Q: The target is a desulfoferrodoxin family protein from Eubacteriales.

Target sequence: MLHTQFYVCPVCGNVIYAAGEGAFNCCGISLPPLQPEEPDEAHFMHLELVDGERYVRIAHPMTKSHYISFFACVTSDRVILTKLYPEQNPEVCLPMRGHGWIYAYCNQHGLFRVHV

Starting minibinder: GEKTLTVTIDTSKLPYKFSVQYDDDEPVEVQAISDNRAAPIIGNFLVIMEAEGGKLTVEVYRVKPKDIAIKELLKEETFKLKGDKNTFTVTVDN

A model of the two together, with the target as the first chain:
């Protein structure tokens, strides 16, 4: 499994991922790596296989102030990140084959992940 | 409790020089992110400063230590610049 770290800039909202350890700056700020947690009830990830891809959905607001800002999947050799914006549906189809981690980031509650 | 941020800006040349003092700590010169903007993390605060049109706007956010992109706006103030060196004080509740 790739040792992937995620970072989000508090000024511009830039998302950085790295396939290993590193130090990263954005907008003059040294960004701390995000610490993923198990989803709580409000961030539960509904998963389904659809035509060999993983469909992911969270029953979650998608307003300008409170939304899922990205989904990602991490396998042994790939990272795939899909950026979401307010007013979209909180869902994604990830072209993920095999086992790995699925991540979701809430702009108010942080980074969550589940193993598949 | 109530916390004080003292901002000093020198506009005599570009990029502008910013410094921030948290309560009675030593002032710290802050690296600008552009000619007229800086956005340092001081304690648990993100302080976004932008000088334009003869004014300095200061936004102070509380950030979560483990995810600094989760932030809450505590104060926004705009100050009129006079001359090259200006000092302003912003107070927030922690």
């Amino acid at each position: 499994m790739l040792h992937t770290q995620f970072y989000v800039c508090p000024v511009c909202g830039n998302v950085i991922y790295a396939a290993g350890e590193g130090a990263f700056n954005c907008c003059g700020i040294s960004l701390p790596p995000l610490q993923p947690e198990e989803p709580d009830e409000a961030h539960f990830m509904h998963l389904e296989l659809v035509d060999g891809e993983r469909y992911v959905r969270i029953a979650h607001p998608m307003t300008k102030s409170h939304y899922i800002s990205f989904f990602a999947c991490v396998t042994s050799d790939r990272v795939i990140l899909t950026k979401l914006y307010p007013e979209q549906n909180p869902e994604v189809c990830l072209p993920m084959r095999g086992h790995g981690w699925i991540y979701a980031y809430c702009n108010q509650h942080g980074l969550f992940r589940v193993h598949v | 409790g109530e916390k004080t941020l003292t901002v000093t800006i020198d506009t005599s040349k570009l990029p502008y020089k910013f410094s921030v003092q948290y309560d009675d700590d030593e002032p710290v010169e802050v690296q600008a992110i552009s000619d007229n903007r800086a956005a340092p993390i001081i304690g648990n605060f993100l302080v976004i400063m932008e000088a334009e049109g003869g004014k300095l706007t200061v936004e102070v956010y509380r950030v979560k230590p483990k995810d600094i992109a989760i932030k809450e706006l505590l104060k926004e103030e705009t100050f009129k610049l006079k001359g090259d060196k200006n000092t302003f004080t912003v107070t927030v509740d922690n």

A: All structures and outcomes here are computed by prediction, and none is measured.

Q: What does L46Y, in the binder's fourth strand, do?

A: It comes out far behind the starting design in the prediction. Binder L46 rests against P10 in a target loop, and with tyrosine the binder can no longer be placed reliably. The larger, polar-tipped ring may not fit the space that leucine fills.

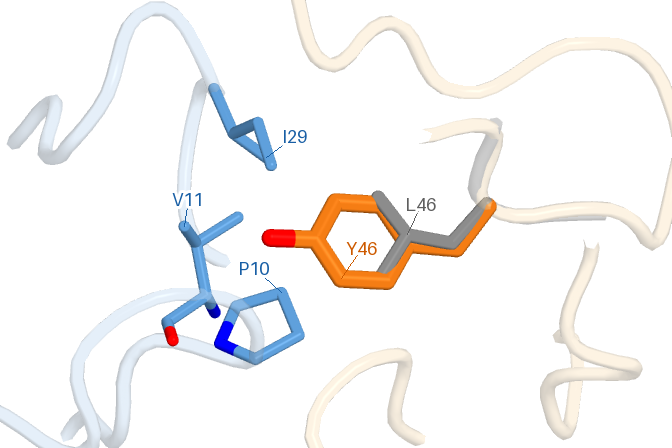
L46Y laid onto the earlier design's pose near P10, V11 and I29, with the old side chain gray, the new one orange and target residues blue. These views use one predicted model apiece and draw its polar contacts as dashes; the discussion ignores those that don't recur across predictions.

Q: What about K64E, in a binder loop?

A: Predicted affinity is much lower. The lysine only grazes target Q108, yet glutamate leaves the binder's placement uncertain. Reversing the charge may be responsible, but so faint a contact does little to explain the loss.

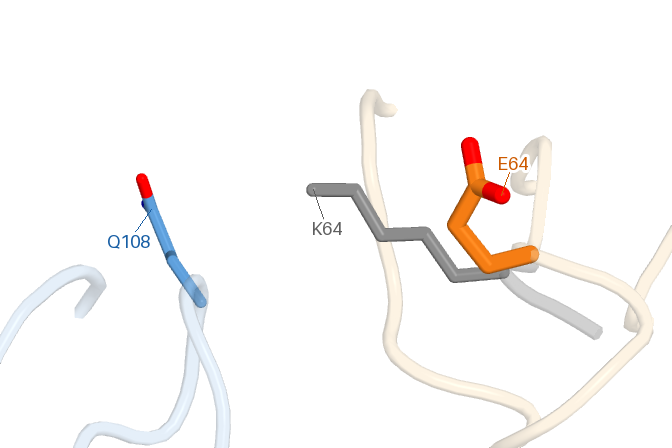
K64E beside target Q108.

Q: How does A39M fare in the third strand?

A: The modelled interaction gets far weaker. Binder A39 lightly brushes target V11, C27 and I29, and with methionine no dependable arrangement emerges. The gap beside those residues is probably too tight for a long side chain.

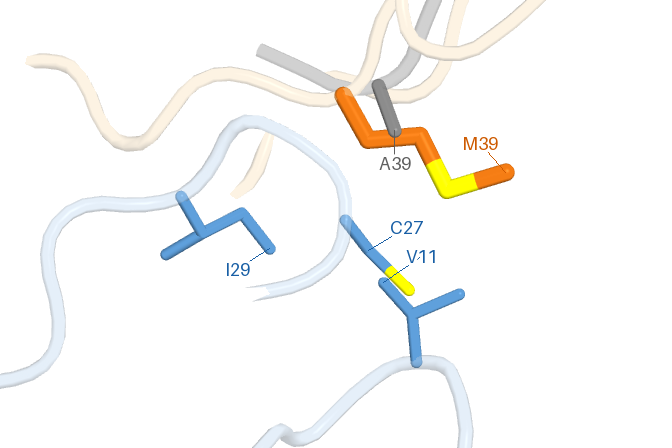
A39M with target V11, C27 and I29.

Q: And K71W, in the sixth strand?

A: Predicted affinity decreases sharply. Binder K71 forms a hydrogen bond to the backbone of target P10, while the tryptophan candidate has no trustworthy position on the target. A rigid, neutral ring system seems a poor substitute for a flexible, charged chain.

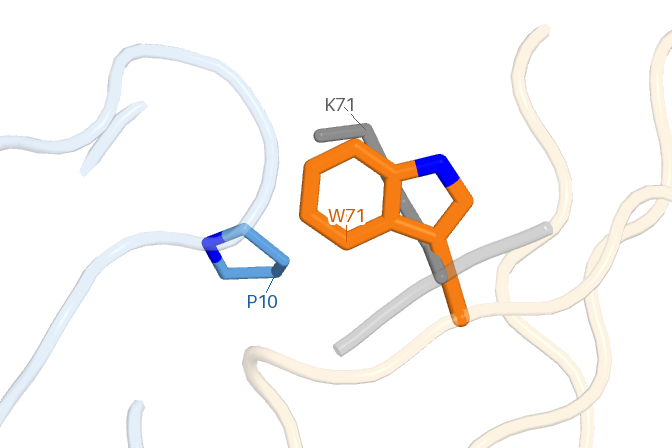
K71W next to target P10.

Q: What happens with A39S?

A: Predicted affinity is about the same, so the starting design remains the baseline. Serine turns alanine's light touch on target V11 into firmer contact and adds a hydrogen bond to the backbone of C27. Binder L46 also gains contact with V11. These additions bring no clear benefit, but taken with the methionine result they suggest that small size matters here.

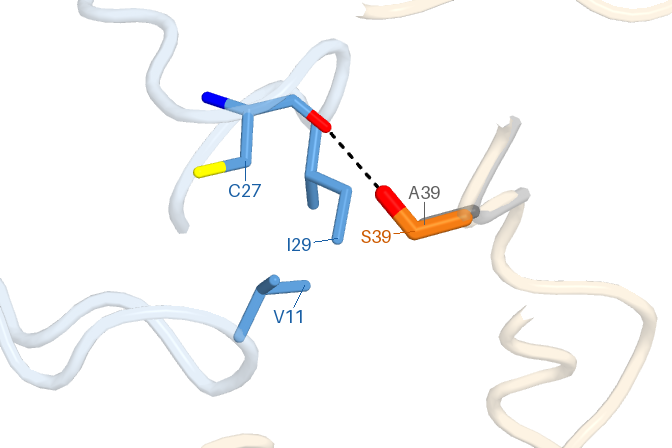
A39S with target V11, C27 and I29.

Q: What does the neighboring change, P40V, do?

A: It comes out ahead in the prediction and becomes the baseline. Binder P40 has no consistent contact with the target, and valine only skims I29, which hardly accounts for the gain. Valine favors strands and has the backbone NH that proline lacks, so it may steady the third strand.

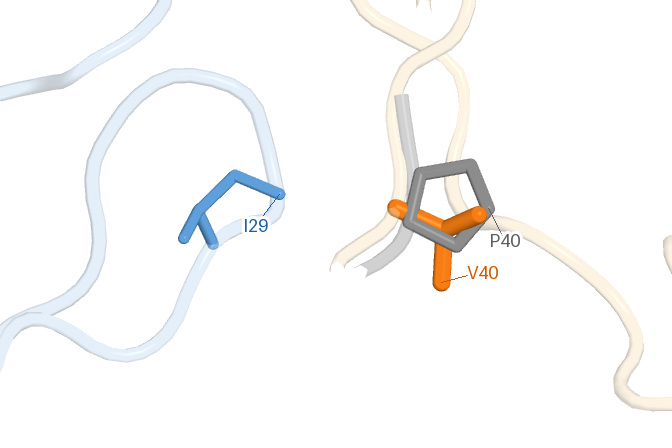
P40V near target I29.

Q: With P40V carried forward, how does L46A compare?

A: The candidate falls far behind in the prediction. Leucine lies against target P10, and trimming it to alanine leaves the complex poorly defined. Since tyrosine also fares badly, this position appears to need a nonpolar side chain of intermediate size.

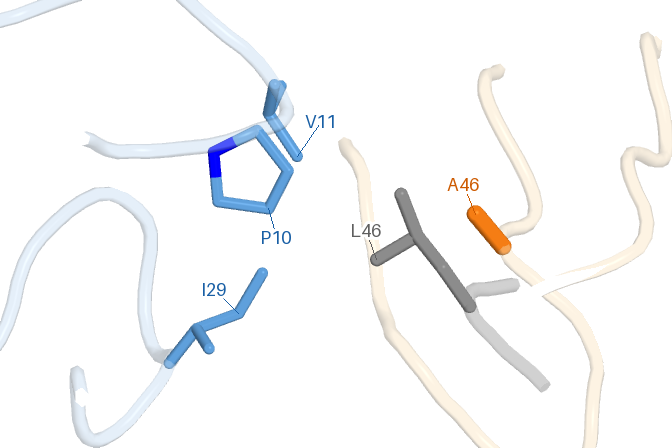
L46A with target P10, V11 and I29.

Q: What about A32S, in a binder loop?

A: The modelled interaction is essentially unchanged, and the baseline keeps alanine. Neither residue makes lasting contact with the target, so the added hydroxyl presumably has little to act on.

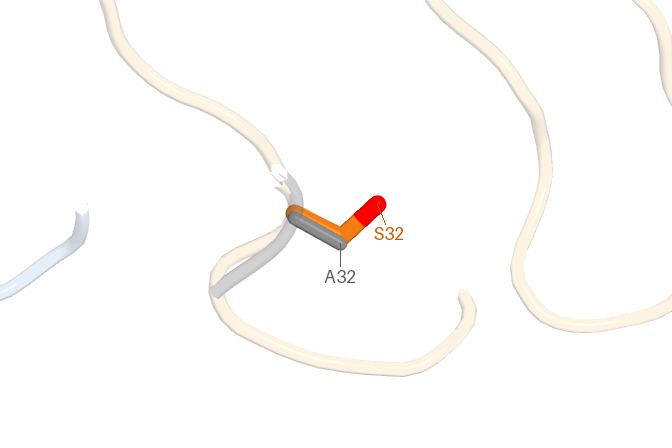
A32S, with no target residue close enough to be drawn.

Q: And Q31E, in the same loop?

A: It comes out level with the baseline in the prediction and is not kept. Glutamine and glutamate both lie against target G28. They have nearly the same shape, which suggests that this contact is fairly indifferent to the added negative charge.

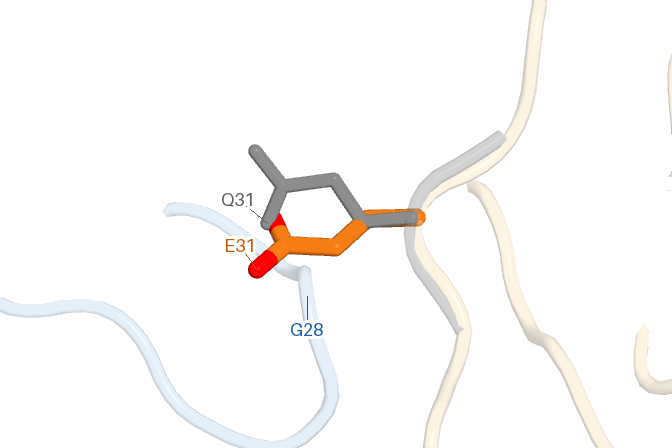
Q31E beside target G28.

Q: How does K71E do?

A: Predicted affinity is far lower. Glutamate loses lysine's hydrogen bond to the target's P10 backbone and finds no regular partner. Binder D67 also loses its contacts with target L34 and Y105, including the hydrogen bond to Y105. Binder L46 gains contact with V11, and binder K64 bonds to the Q108 backbone, but these do not compensate. The charge reversal may shift how the neighboring loop sits.

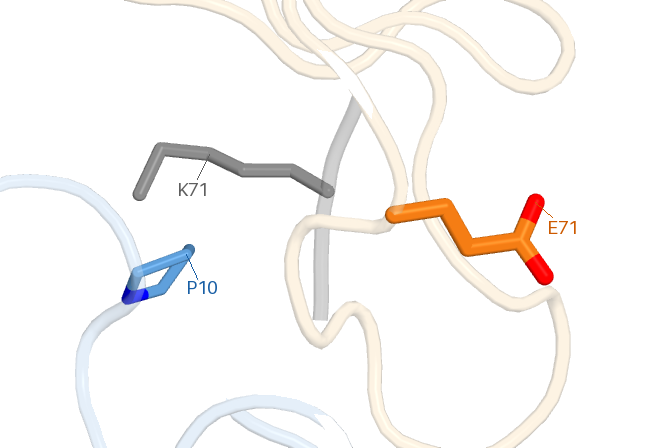
K71E next to target P10.

Q: What does I70H, in the loop before the sixth strand, do?

A: The modelled interaction gets much weaker. Histidine keeps isoleucine's contacts with target Q108 and H109 and adds a hydrogen bond to the H109 backbone. However, binder D67 again comes away from L34 and Y105, hydrogen bond included. Accommodating the polar ring may displace the loop, costing more than the new bond supplies.

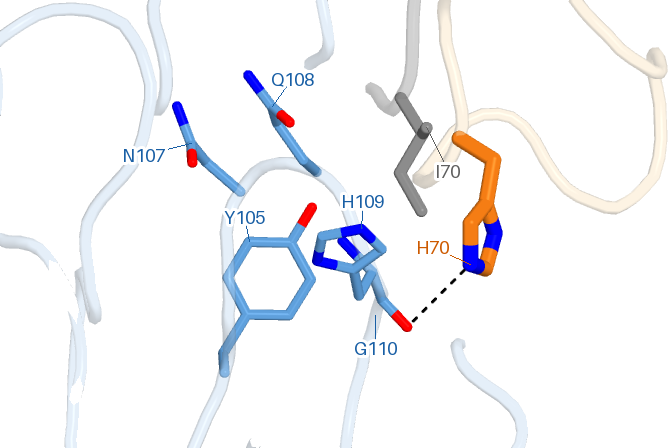
I70H with target Y105, N107, Q108, H109 and G110.

Q: What about K71Y?

A: Predicted affinity drops steeply. Like lysine, tyrosine forms a hydrogen bond to the backbone of target P10, and it also presses against that proline, so the contacts do not explain the drop. Tryptophan, glutamate and tyrosine all lack lysine's positive charge and long, slender chain, and either feature could be what matters.

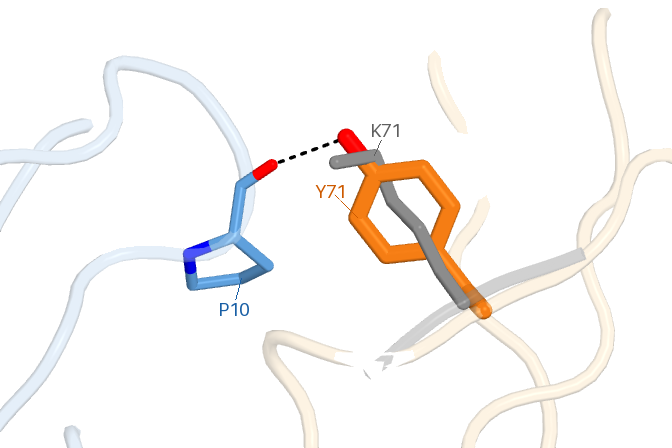
K71Y next to target P10.

Q: How does I33Y, in the loop before the third strand, fare?

A: Predicted affinity hardly moves, and isoleucine stays. Both side chains rest on target C27, and in the tyrosine candidate binder A39 also settles against I29. There seems to be room for a ring here, without any clear reward for it.

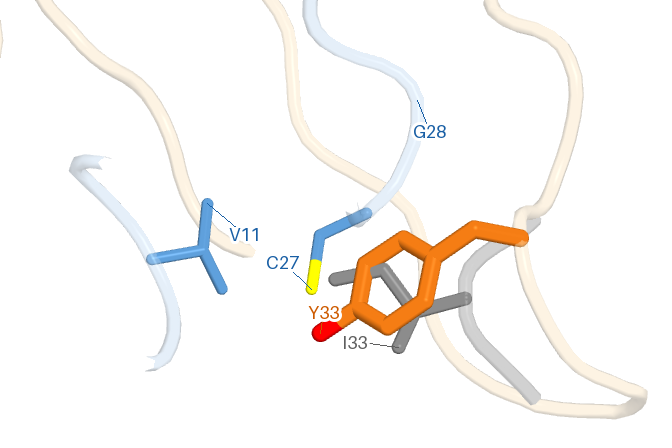
I33Y with target V11, C27 and G28.

Q: And I41W, in the third strand?

A: It comes out about even in the prediction, so the baseline stands. Isoleucine contacts target I29, while tryptophan reaches both I29 and P32. Either residue offers a hydrophobic surface to this target loop, and covering I29 may already provide most of the benefit.

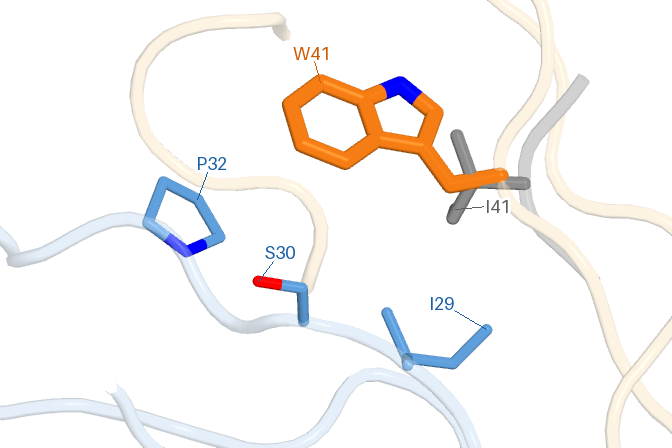
I41W with target I29, S30 and P32.

Q: What happens with R37V, in the same strand?

A: The modelled interaction is about as strong as before, and the change is not carried forward. Arginine just brushes target V11, and valine has no persistent contact. Neither that touch nor the positive charge appears to contribute much.

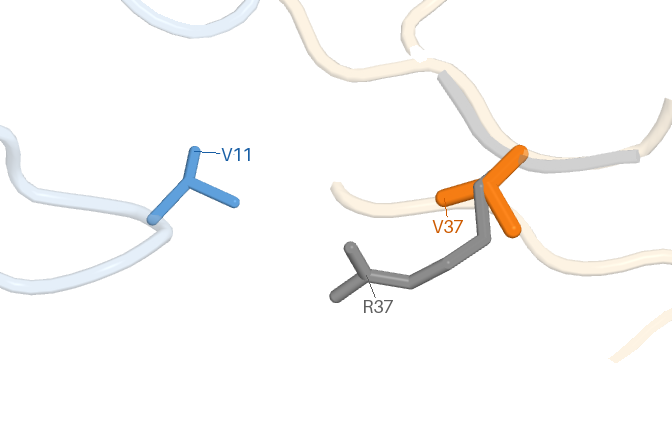
R37V near target V11.

Q: What does I68P, in the loop before the sixth strand, do?

A: Predicted affinity increases, and this candidate becomes the baseline. Isoleucine and proline both sit against target P10 and P32, so new partners do not explain the gain. Proline keeps a nonpolar surface while restricting the backbone, which may hold the loop in a shape that suits the target.

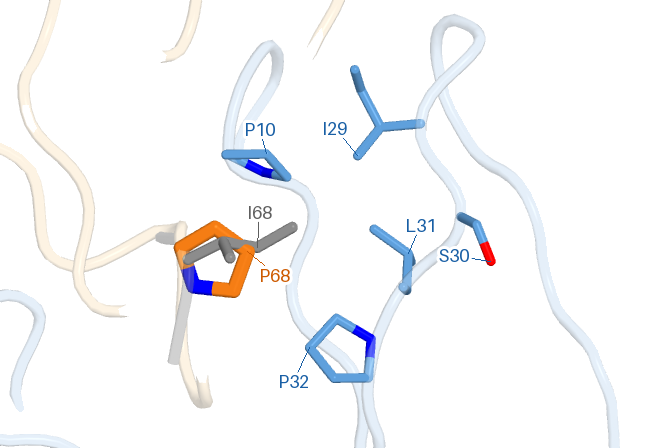
I68P with target P10, I29, S30, L31 and P32.

Q: Which design is best overall?

A: The one carrying P40V+I68P, which comes out far ahead of the starting design in the prediction and has a confidently modelled interface. It retains the starting contacts, and binder I48 now also lies against target V11.

Final sequence: GEKTLTVTIDTSKLPYKFSVQYDDDEPVEVQAISDNRAAVIIGNFLVIMEAEGGKLTVEVYRVKPKDPAIKELLKEETFKLKGDKNTFTVTVDN

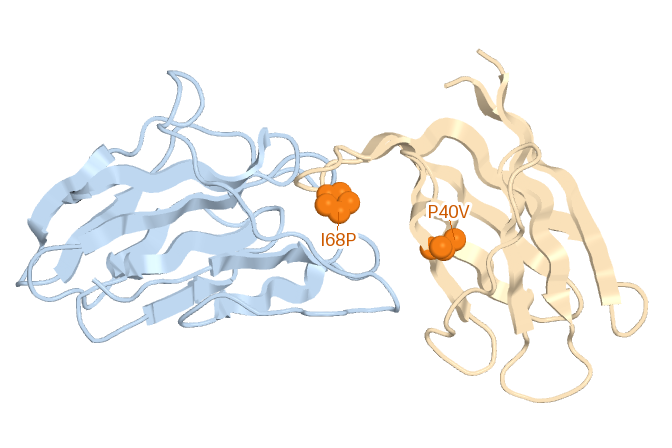
The final complex, with the target pale blue, the binder pale orange and the side chains changed by P40V+I68P as orange spheres.

Q: What does this target want from a binder?

A: The predictions favor a close fit around target P10, supplied by a medium-sized nonpolar leucine at binder position 46, proline at 68 and lysine at 71. Beside these, they favor isoleucine over histidine at 70, facing target Q108 and H109, and lysine over glutamate at 64. Binder A69 meets target V8, and binder D67 contacts target L34 and bonds to Y105. Neither is changed in any candidate, but the loss of D67's contacts accompanies large predicted setbacks.

Along the target loop from C27 to P32, the predictions favor a small residue at binder position 39 and valine over proline at 40. Binder positions 33 and 41 accept either isoleucine or the aromatic residue tried there, and the changes at 31, 32 and 37 make little difference.

The predictions argue against a much larger or smaller residue at 46, bulk at 39, and acidic or aromatic replacements at 71. An extra contact or hydrogen bond is no guarantee of higher predicted affinity, and both gains come from changes that plausibly support the binder's backbone shape.